# Tuning an antibody Fv against ribonuclease VapC

VapC is a PIN-domain ribonuclease, from a family known for its toxins in prokaryotic toxin–antitoxin systems. The site addressed here is mostly helical, with a nonpolar patch bordered by acidic and basic side chains.

Target: MIFDTSFVIDVMAGETKAVEKLKEVIKNGEPEIVTAPTIFELFSGLAQSSKPELERKKILSALSRMTVWHLEAEAAERGGEVDGLLIKSGNQIDPIDSMIAGIAFSKGEKILTRDKHFSKVAGLKTESW

Starting Fv: VH: EVQLLESGGGLVQPGGSLRLSCAASGFFFYFYLMSWVRQAPGKGLEWVSAIKGPSGSAYYADSVKGRFTISRDNSKNTLYLQMNSLRDEDTAVYYCAKGKSASDSLSLGDWGQGTLVTVSS VL: DIQMTQSPSSLSASVGDRVTITCQASQDNGDDVNWYQQRPGKAPKLLIFETSSLQTGVPSRFSGSGSGTDFTFTISSLQPEDIATYYCQQDDAKTSTFGQGTKLEIK

Predicted complex (target, then binder):
């Protein structure tokens, strides 16, 4: 299961439903996947933070158990198509989320997300927490 | 632990300007949607504006478009509302609110105590 | 712009009663609805998000349901501390609209 950026942040914040969902994923033996685009977002936020040392420690702790998947050429092509179609339909999302969707399509994996715009992407498997 | 403290309210004449601030603490401010919601005396809640965390995209109710500007300073954990061309109907308590989740949902999980803006000739 | 119409505008009920408040969207955009409680002189408090999910720390007597344009908020057994005004809110990806509110009083 691919964790979107908002799920990783909610886990770090101790949000009850996010923590419960993570325990369910672990109990079920499902892979805990984070993508390079999500890591990019987390460290972009860290660089803007008023407390970078404390927040770096939290980010590294959250990532320590996760498998990293990359934005390879096939995933980038697919993600660009998702991004372009969403723009065309007036449903533009952050390009980072389109990249995550591209990785999901290229690997045949579902995204754990609360972003409602993903539900409008045909063939994309999603789950919420 | 989450704390939101609004300031900058006061008395202003119609056509005037005012800048509201919301000091935030206890969460990873950059990642969360922040919003302003107002309540006129004796009236219901009215959503005013929101600004997304990652993208910084800002959205406004039709009643304030072109007059109000939402902004944030992530290095200071502060949300702002610049209010220009104020009208009598802008008189309200203005609440700062934080999105419940780091998602872009407008489910507002934490609220400040509000700051009163009075527009009166 | 979506309009959210709450019903009733005010309500009087006894402790232990089942209370139902409805909210109707002017069109179906597939969006969820949130529910808030506001006690006099206090900031609003989120009770229900994503139509039916209970916020942490909110008693289980509160519930939400609905789909399309019709949404319902229920208090299964009214308590004295539930005196407040209740608001529905459409949770759109860009903008939001609150209902006009329902003032709940105890008989």

Binder residues are marked HC (heavy chain) or LC (light chain) and numbered sequentially along each chain; unmarked residues belong to the target. Every structure and binding outcome here is computed, and none is measured.

At the start, HC CDR1 lies against Ile9, Leu42, Gly45, Gln48 and Glu55. HC CDR3 reaches Ser6, Asp10 and Glu15, while the LC meets Lys17, Arg114 and Lys116. Each mutant is built on and compared with the reference, meaning the best design so far.

## Mutant 1

With HC Tyr30→His + HC Phe31→Tyr + LC Asp91→Asn, predicted binding is reduced. HC His30 trades packing on Gln48 for Ser49 and hydrogen-bonds to Glu55 and the Gly45 backbone. HC Tyr31 keeps the old ring's contacts and adds a hydrogen bond to the Leu42 backbone, while LC Asn91 loses a marginal touch on Lys116.

The contacts don't explain the decline, but extra hydrogen bonds clearly guarantee nothing. The starting design remains the reference.

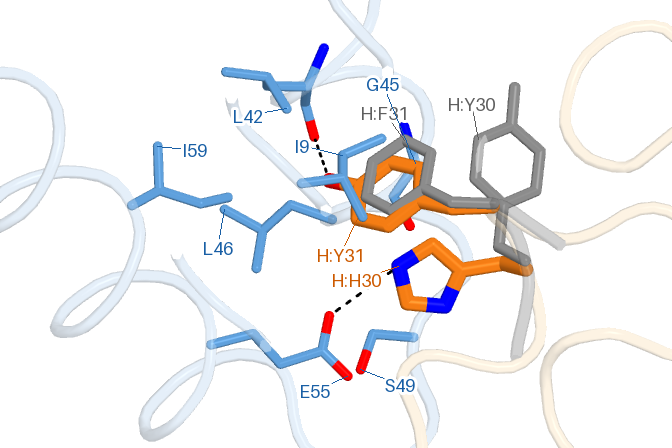
HC Phe31→Tyr and HC Tyr30→His near Ile9, Leu42, Gly45 and Glu55, with old side chains in gray, new ones in orange and target residues in blue. Only one of the repeated predictions is pictured each time, with dashes for its possible hydrogen bonds; the text counts only contacts that most of the models share.

## Mutant 2

HC Pro54→Arg makes the modelled interaction stronger. The CDR2 proline only grazes Glu41, whereas arginine is long enough to reach the carboxylate and form a salt bridge. That charge pair is the likely source of the gain, and this mutant becomes the reference.

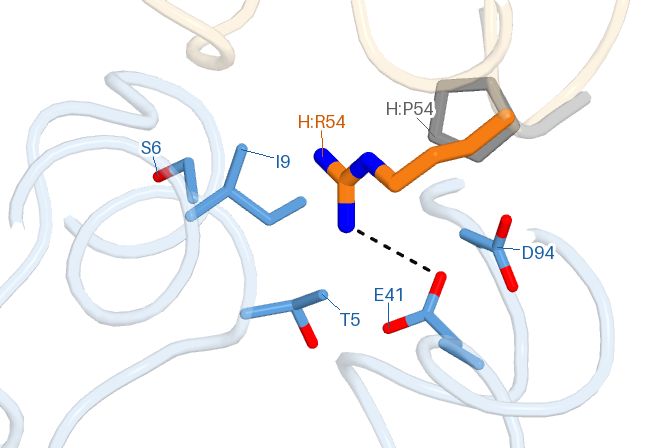
HC Pro54→Arg with Glu41, Thr5, Ser6 and Ile9.

## Mutant 3

HC Phe28→Ile + HC Tyr30→Leu + HC Tyr32→Asp is predicted to bind far more weakly. In the reference, these three CDR1 rings cover Glu55 and Lys58, Gly45 and Gln48, and Ile9, respectively. The mutant cannot be placed reliably on the target, so its contacts are unknown.

Losing three aromatics and putting a charge beside nonpolar Ile9 are both plausible causes. The changes are dropped.

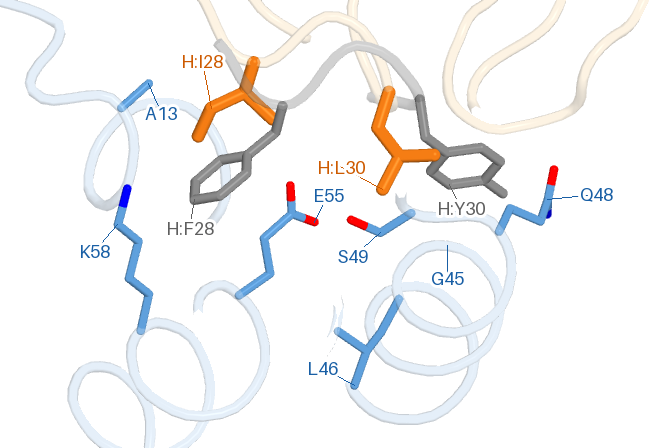
HC Tyr30→Leu and HC Phe28→Ile with Gly45, Gln48, Glu55 and Lys58.

## Mutant 4

HC Phe28→Ile + HC Tyr30→Gln + LC Asp32→Leu leaves predicted binding essentially unchanged. HC Ile28 still packs against Glu55 but no longer reaches Lys58. HC Gln30 behaves like the earlier histidine, hydrogen-bonding to Glu55 and the Gly45 backbone.

LC Leu32 cannot keep the salt bridge to Lys116, but neighboring LC Asp31 takes it over, which may cushion the loss. The reference stays, and the rings at HC 28 and 30 appear replaceable in this combination.

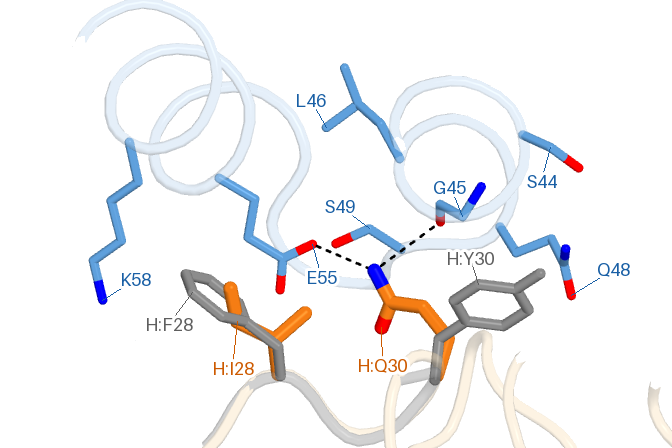
HC Tyr30→Gln and HC Phe28→Ile with Gly45, Ser49, Glu55 and Lys58.

## Mutant 5

For HC Phe31→Gly + HC Lys100→Tyr + HC Ser103→Asp, the modelled interaction is about as strong as before. Glycine gives up nearly all the packing on Ile9, Leu42 and Gly45, but HC Phe28 leaves Lys58 and picks up Ile9 and Gly45.

In CDR3, HC Tyr100 replaces the Glu15 salt bridge with packing on Glu15 and Arg114, plus a hydrogen bond to the latter. HC Asp103 rests against Arg114 as serine did, and LC Thr56 loses its hydrogen bond to Thr16. The new contacts may offset the missing ring. Nothing is carried forward.

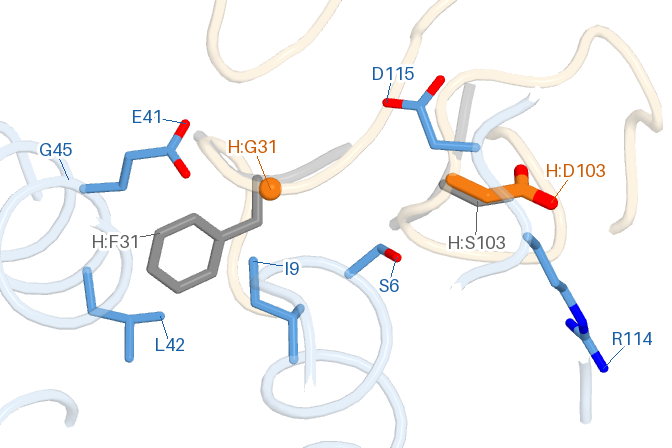
HC Phe31→Gly and HC Ser103→Asp with Ile9, Leu42, Gly45 and Arg114.

## Mutant 6

HC Tyr30→Thr + HC Ser101→Ile weakens predicted binding. Threonine keeps the packing on Gly45 and Gln48. HC Ile101 still touches Asp10 and Arg114, but lacks the hydroxyl that hydrogen-bonded to both. The adjacent HC Ala102 also loses its backbone hydrogen bond to Asp10.

A nonpolar group against two charged side chains is the likelier problem, though it is not tested alone. The reference is retained.

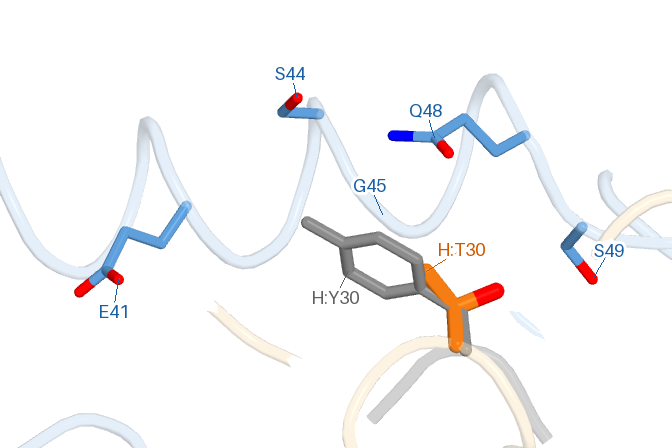
HC Tyr30→Thr with Ser44, Gly45 and Gln48.

## Mutant 7

HC Phe31→Tyr + HC Ser103→Ala is predicted to bind more tightly. HC Tyr31 preserves the packing on Ile9, Leu42 and Gly45 and again hydrogen-bonds to the Leu42 backbone. HC Ala103 adds Trp129 to the existing Arg114 contact. Elsewhere, LC Glu50 gains a salt bridge to Lys17 as LC Asp32 loses its own to Lys116.

Either change could be responsible, and both enter the reference. The same tyrosine appears in mutant 1, which suggests its companions caused that decline.

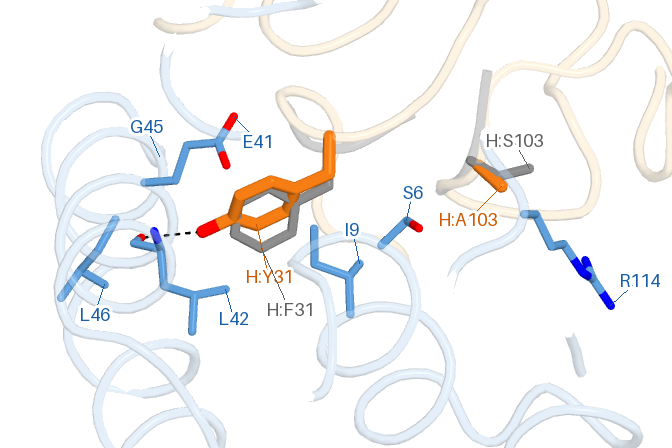
HC Phe31→Tyr and HC Ser103→Ala with Ile9, Leu42, Gly45 and Arg114.

## Mutant 8

With HC Tyr30→Gln + HC Tyr31→Leu + LC Thr56→Ile, the modelled interaction gets much weaker. HC Leu31 reaches only Ile9, giving up Leu42, Gly45 and the backbone hydrogen bond. LC Ile56 cannot hydrogen-bond to Thr16 as threonine did.

HC Gln30 makes the same contacts as in mutant 4, where it was tolerated. Suspicion therefore falls mainly on HC 31, although the changes are not separated. None is kept.

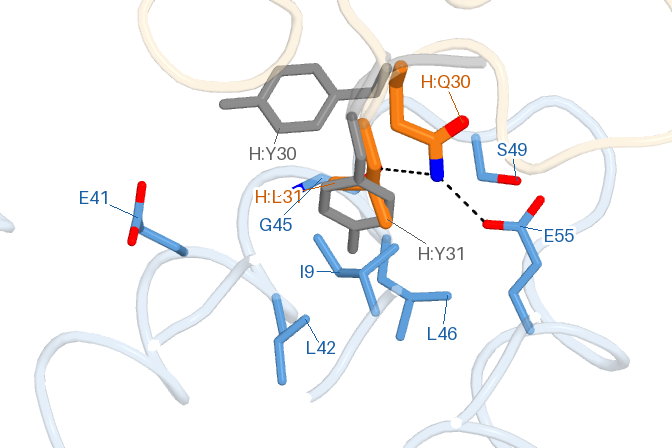
HC Tyr30→Gln and HC Tyr31→Leu with Ile9, Leu42, Gly45 and Glu55.

## Mutant 9

HC Tyr30→Val + HC Leu33→Ala + HC Lys100→Phe improves predicted binding. Valine covers Gly45 and Gln48 with much less bulk, and HC 33 has no persistent target contact before or after. HC Phe100 packs against Glu15 in place of the salt bridge.

HC Tyr31 gains a second backbone hydrogen bond, to Leu46, framework HC Asn77 bonds to Ser50, and LC Asp32 regains Lys116. The Trp129 contact and two polar LC links to Lys17 are lost. Smaller neighbors may let HC Tyr31 settle better, but no single change can be credited. This is the new reference.

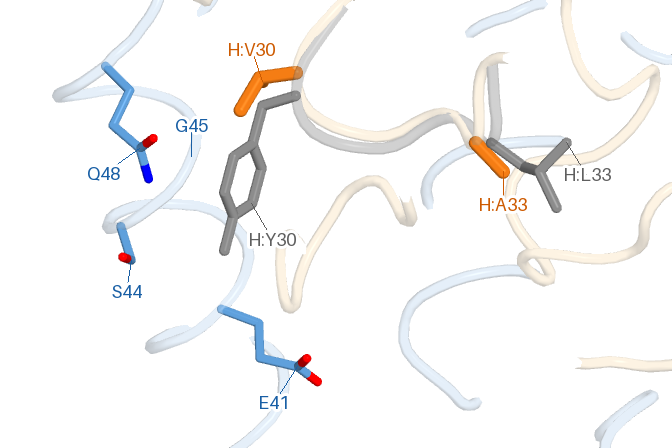
HC Tyr30→Val and HC Leu33→Ala with Glu41, Gly45 and Gln48.

## Mutant 10

Predicted binding is about the same with LC Asn29→Asp + LC Glu50→Val. Neither residue at LC 29 engages the target, and valine removes the salt bridge from LC CDR2 to Arg114. That pair seems to contribute little, perhaps because water competes well for both charges. The reference stands.

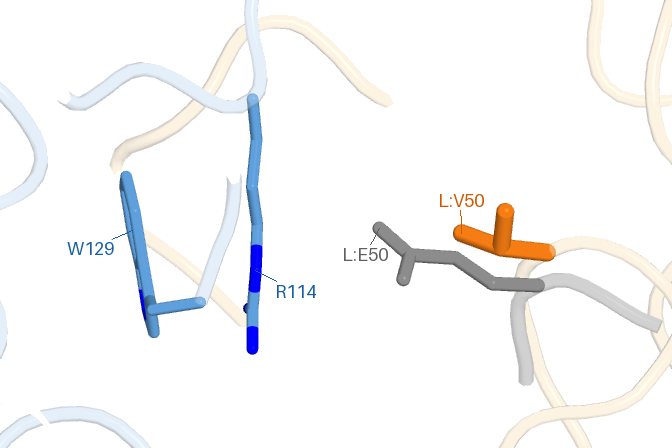
LC Glu50→Val with Arg114 and Trp129.

## Mutant 11

HC Tyr31→Val is predicted to bind more weakly. The short, branched side chain touches only Ile9, losing the packing on Leu42 and Gly45 and both backbone hydrogen bonds. HC Phe28 shifts onto Gly45 at the expense of Met12 and Lys58.

This single change shows that tyrosine matters here, probably through its reach and hydroxyl. Glycine was tolerated in mutant 5, but it replaced phenylalanine, came with two CDR3 changes and had HC Phe28 covering Ile9 as well. Tyrosine stays.

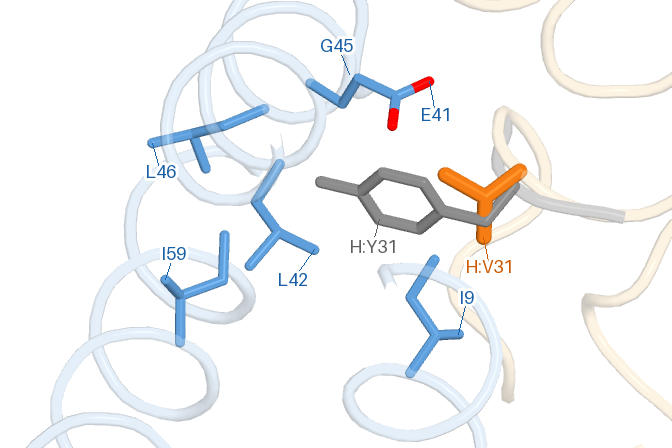
HC Tyr31→Val with Ile9, Leu42, Gly45 and Leu46.

## Mutant 12

HC Asp104→Ser + LC Glu50→Val + LC Ser53→Asn makes no real difference to predicted binding. HC 104 and LC 53 have no lasting target contact in either design. The Arg114 salt bridge disappears again, supporting the idea that it is dispensable. The reference is unchanged.

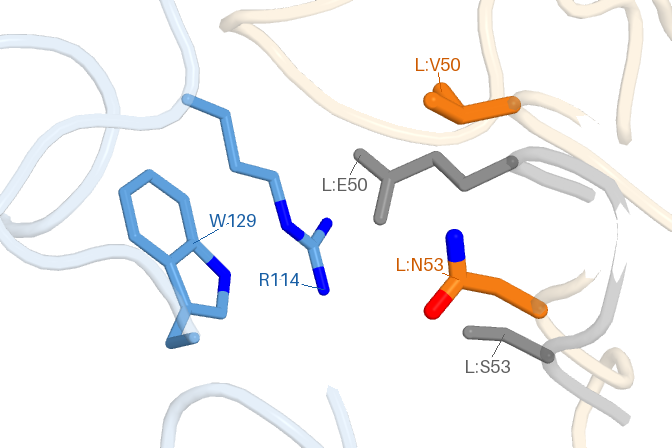
LC Glu50→Val and LC Ser53→Asn with Arg114 and Trp129.

## Mutant 13

The modelled interaction holds level with HC Ala58→Pro + LC Ser52→Asp + LC Asp92→Ser. All three positions lie in CDRs, yet none engages the target consistently before or after. HC Arg54 loses some packing on Glu41 without evident cost. These changes are not adopted.

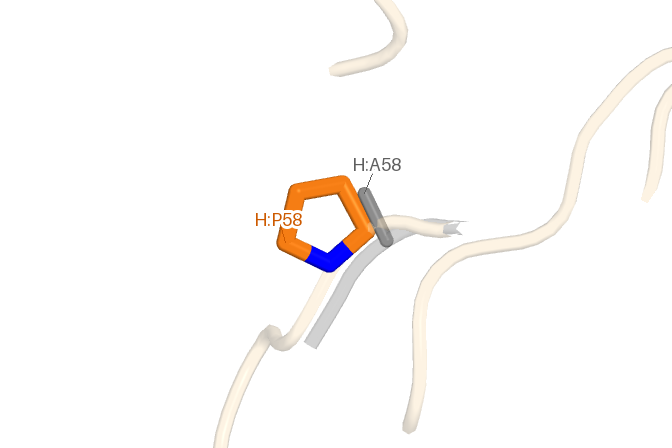
HC Ala58→Pro, with no target residue near enough to draw.

## Mutant 14

HC Tyr32→Asn reduces predicted binding. The ring packs on Ile9, while the shorter, polar asparagine finds no stable partner. New contacts from HC Phe28 to Ala13 and from HC Phe100 to Arg114 do not make up for it.

Covering Ile9 from this position appears important, which also fits the aspartate in mutant 3. The change is discarded.

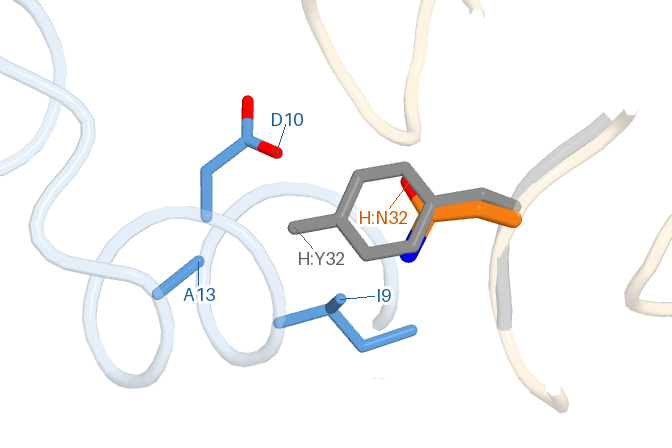
HC Tyr32→Asn with Ile9, Asp10 and Ala13.

## The final design

Mutant 9 is the best overall, with far stronger predicted binding than the start and a confidently modelled interface. It carries HC Tyr30→Val + HC Phe31→Tyr + HC Leu33→Ala + HC Pro54→Arg + HC Lys100→Phe + HC Ser103→Ala, with the LC unaltered.

Final Fv: VH: EVQLLESGGGLVQPGGSLRLSCAASGFFFVYYAMSWVRQAPGKGLEWVSAIKGRSGSAYYADSVKGRFTISRDNSKNTLYLQMNSLRDEDTAVYYCAKGFSAADSLSLGDWGQGTLVTVSS VL: DIQMTQSPSSLSASVGDRVTITCQASQDNGDDVNWYQQRPGKAPKLLIFETSSLQTGVPSRFSGSGSGTDFTFTISSLQPEDIATYYCQQDDAKTSTFGQGTKLEIK

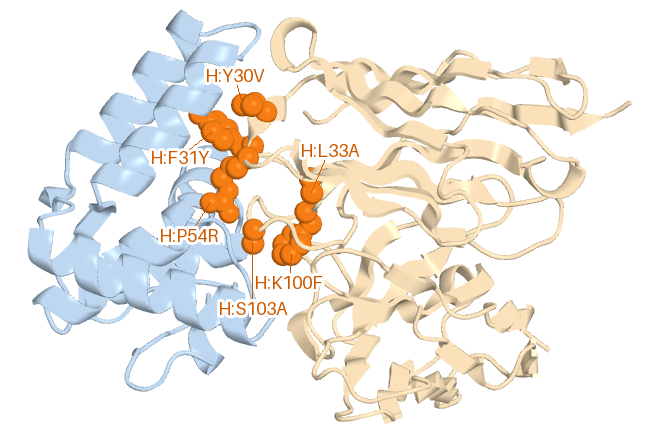
The final complex, with the target in pale blue, the binder in pale orange and side chains that differ from the start as orange spheres.

## What VapC wants from a binder

The predictions favor aromatic cover over Ile9, Leu42 and Gly45. Tyrosine suits HC 31, where it also hydrogen-bonds to the target backbone, and HC 32, where it rests on Ile9. They also favor arginine at HC 54, facing Glu41. Single changes support all three choices.

Evidence from combined changes points to a small hydroxyl side chain at HC 101 for Asp10 and Arg114, and is compatible with valine at HC 30, phenylalanine at HC 100 and alanine at HC 33 and 103. The LC changes tried offer no predicted gain, and the LC Glu50 salt bridge looks optional.

The models argue against aliphatic replacements at HC 31, short polar or acidic residues at HC 32, and stripping several CDR1 rings at once. A bulky nonpolar residue at HC 101 is probably best avoided too.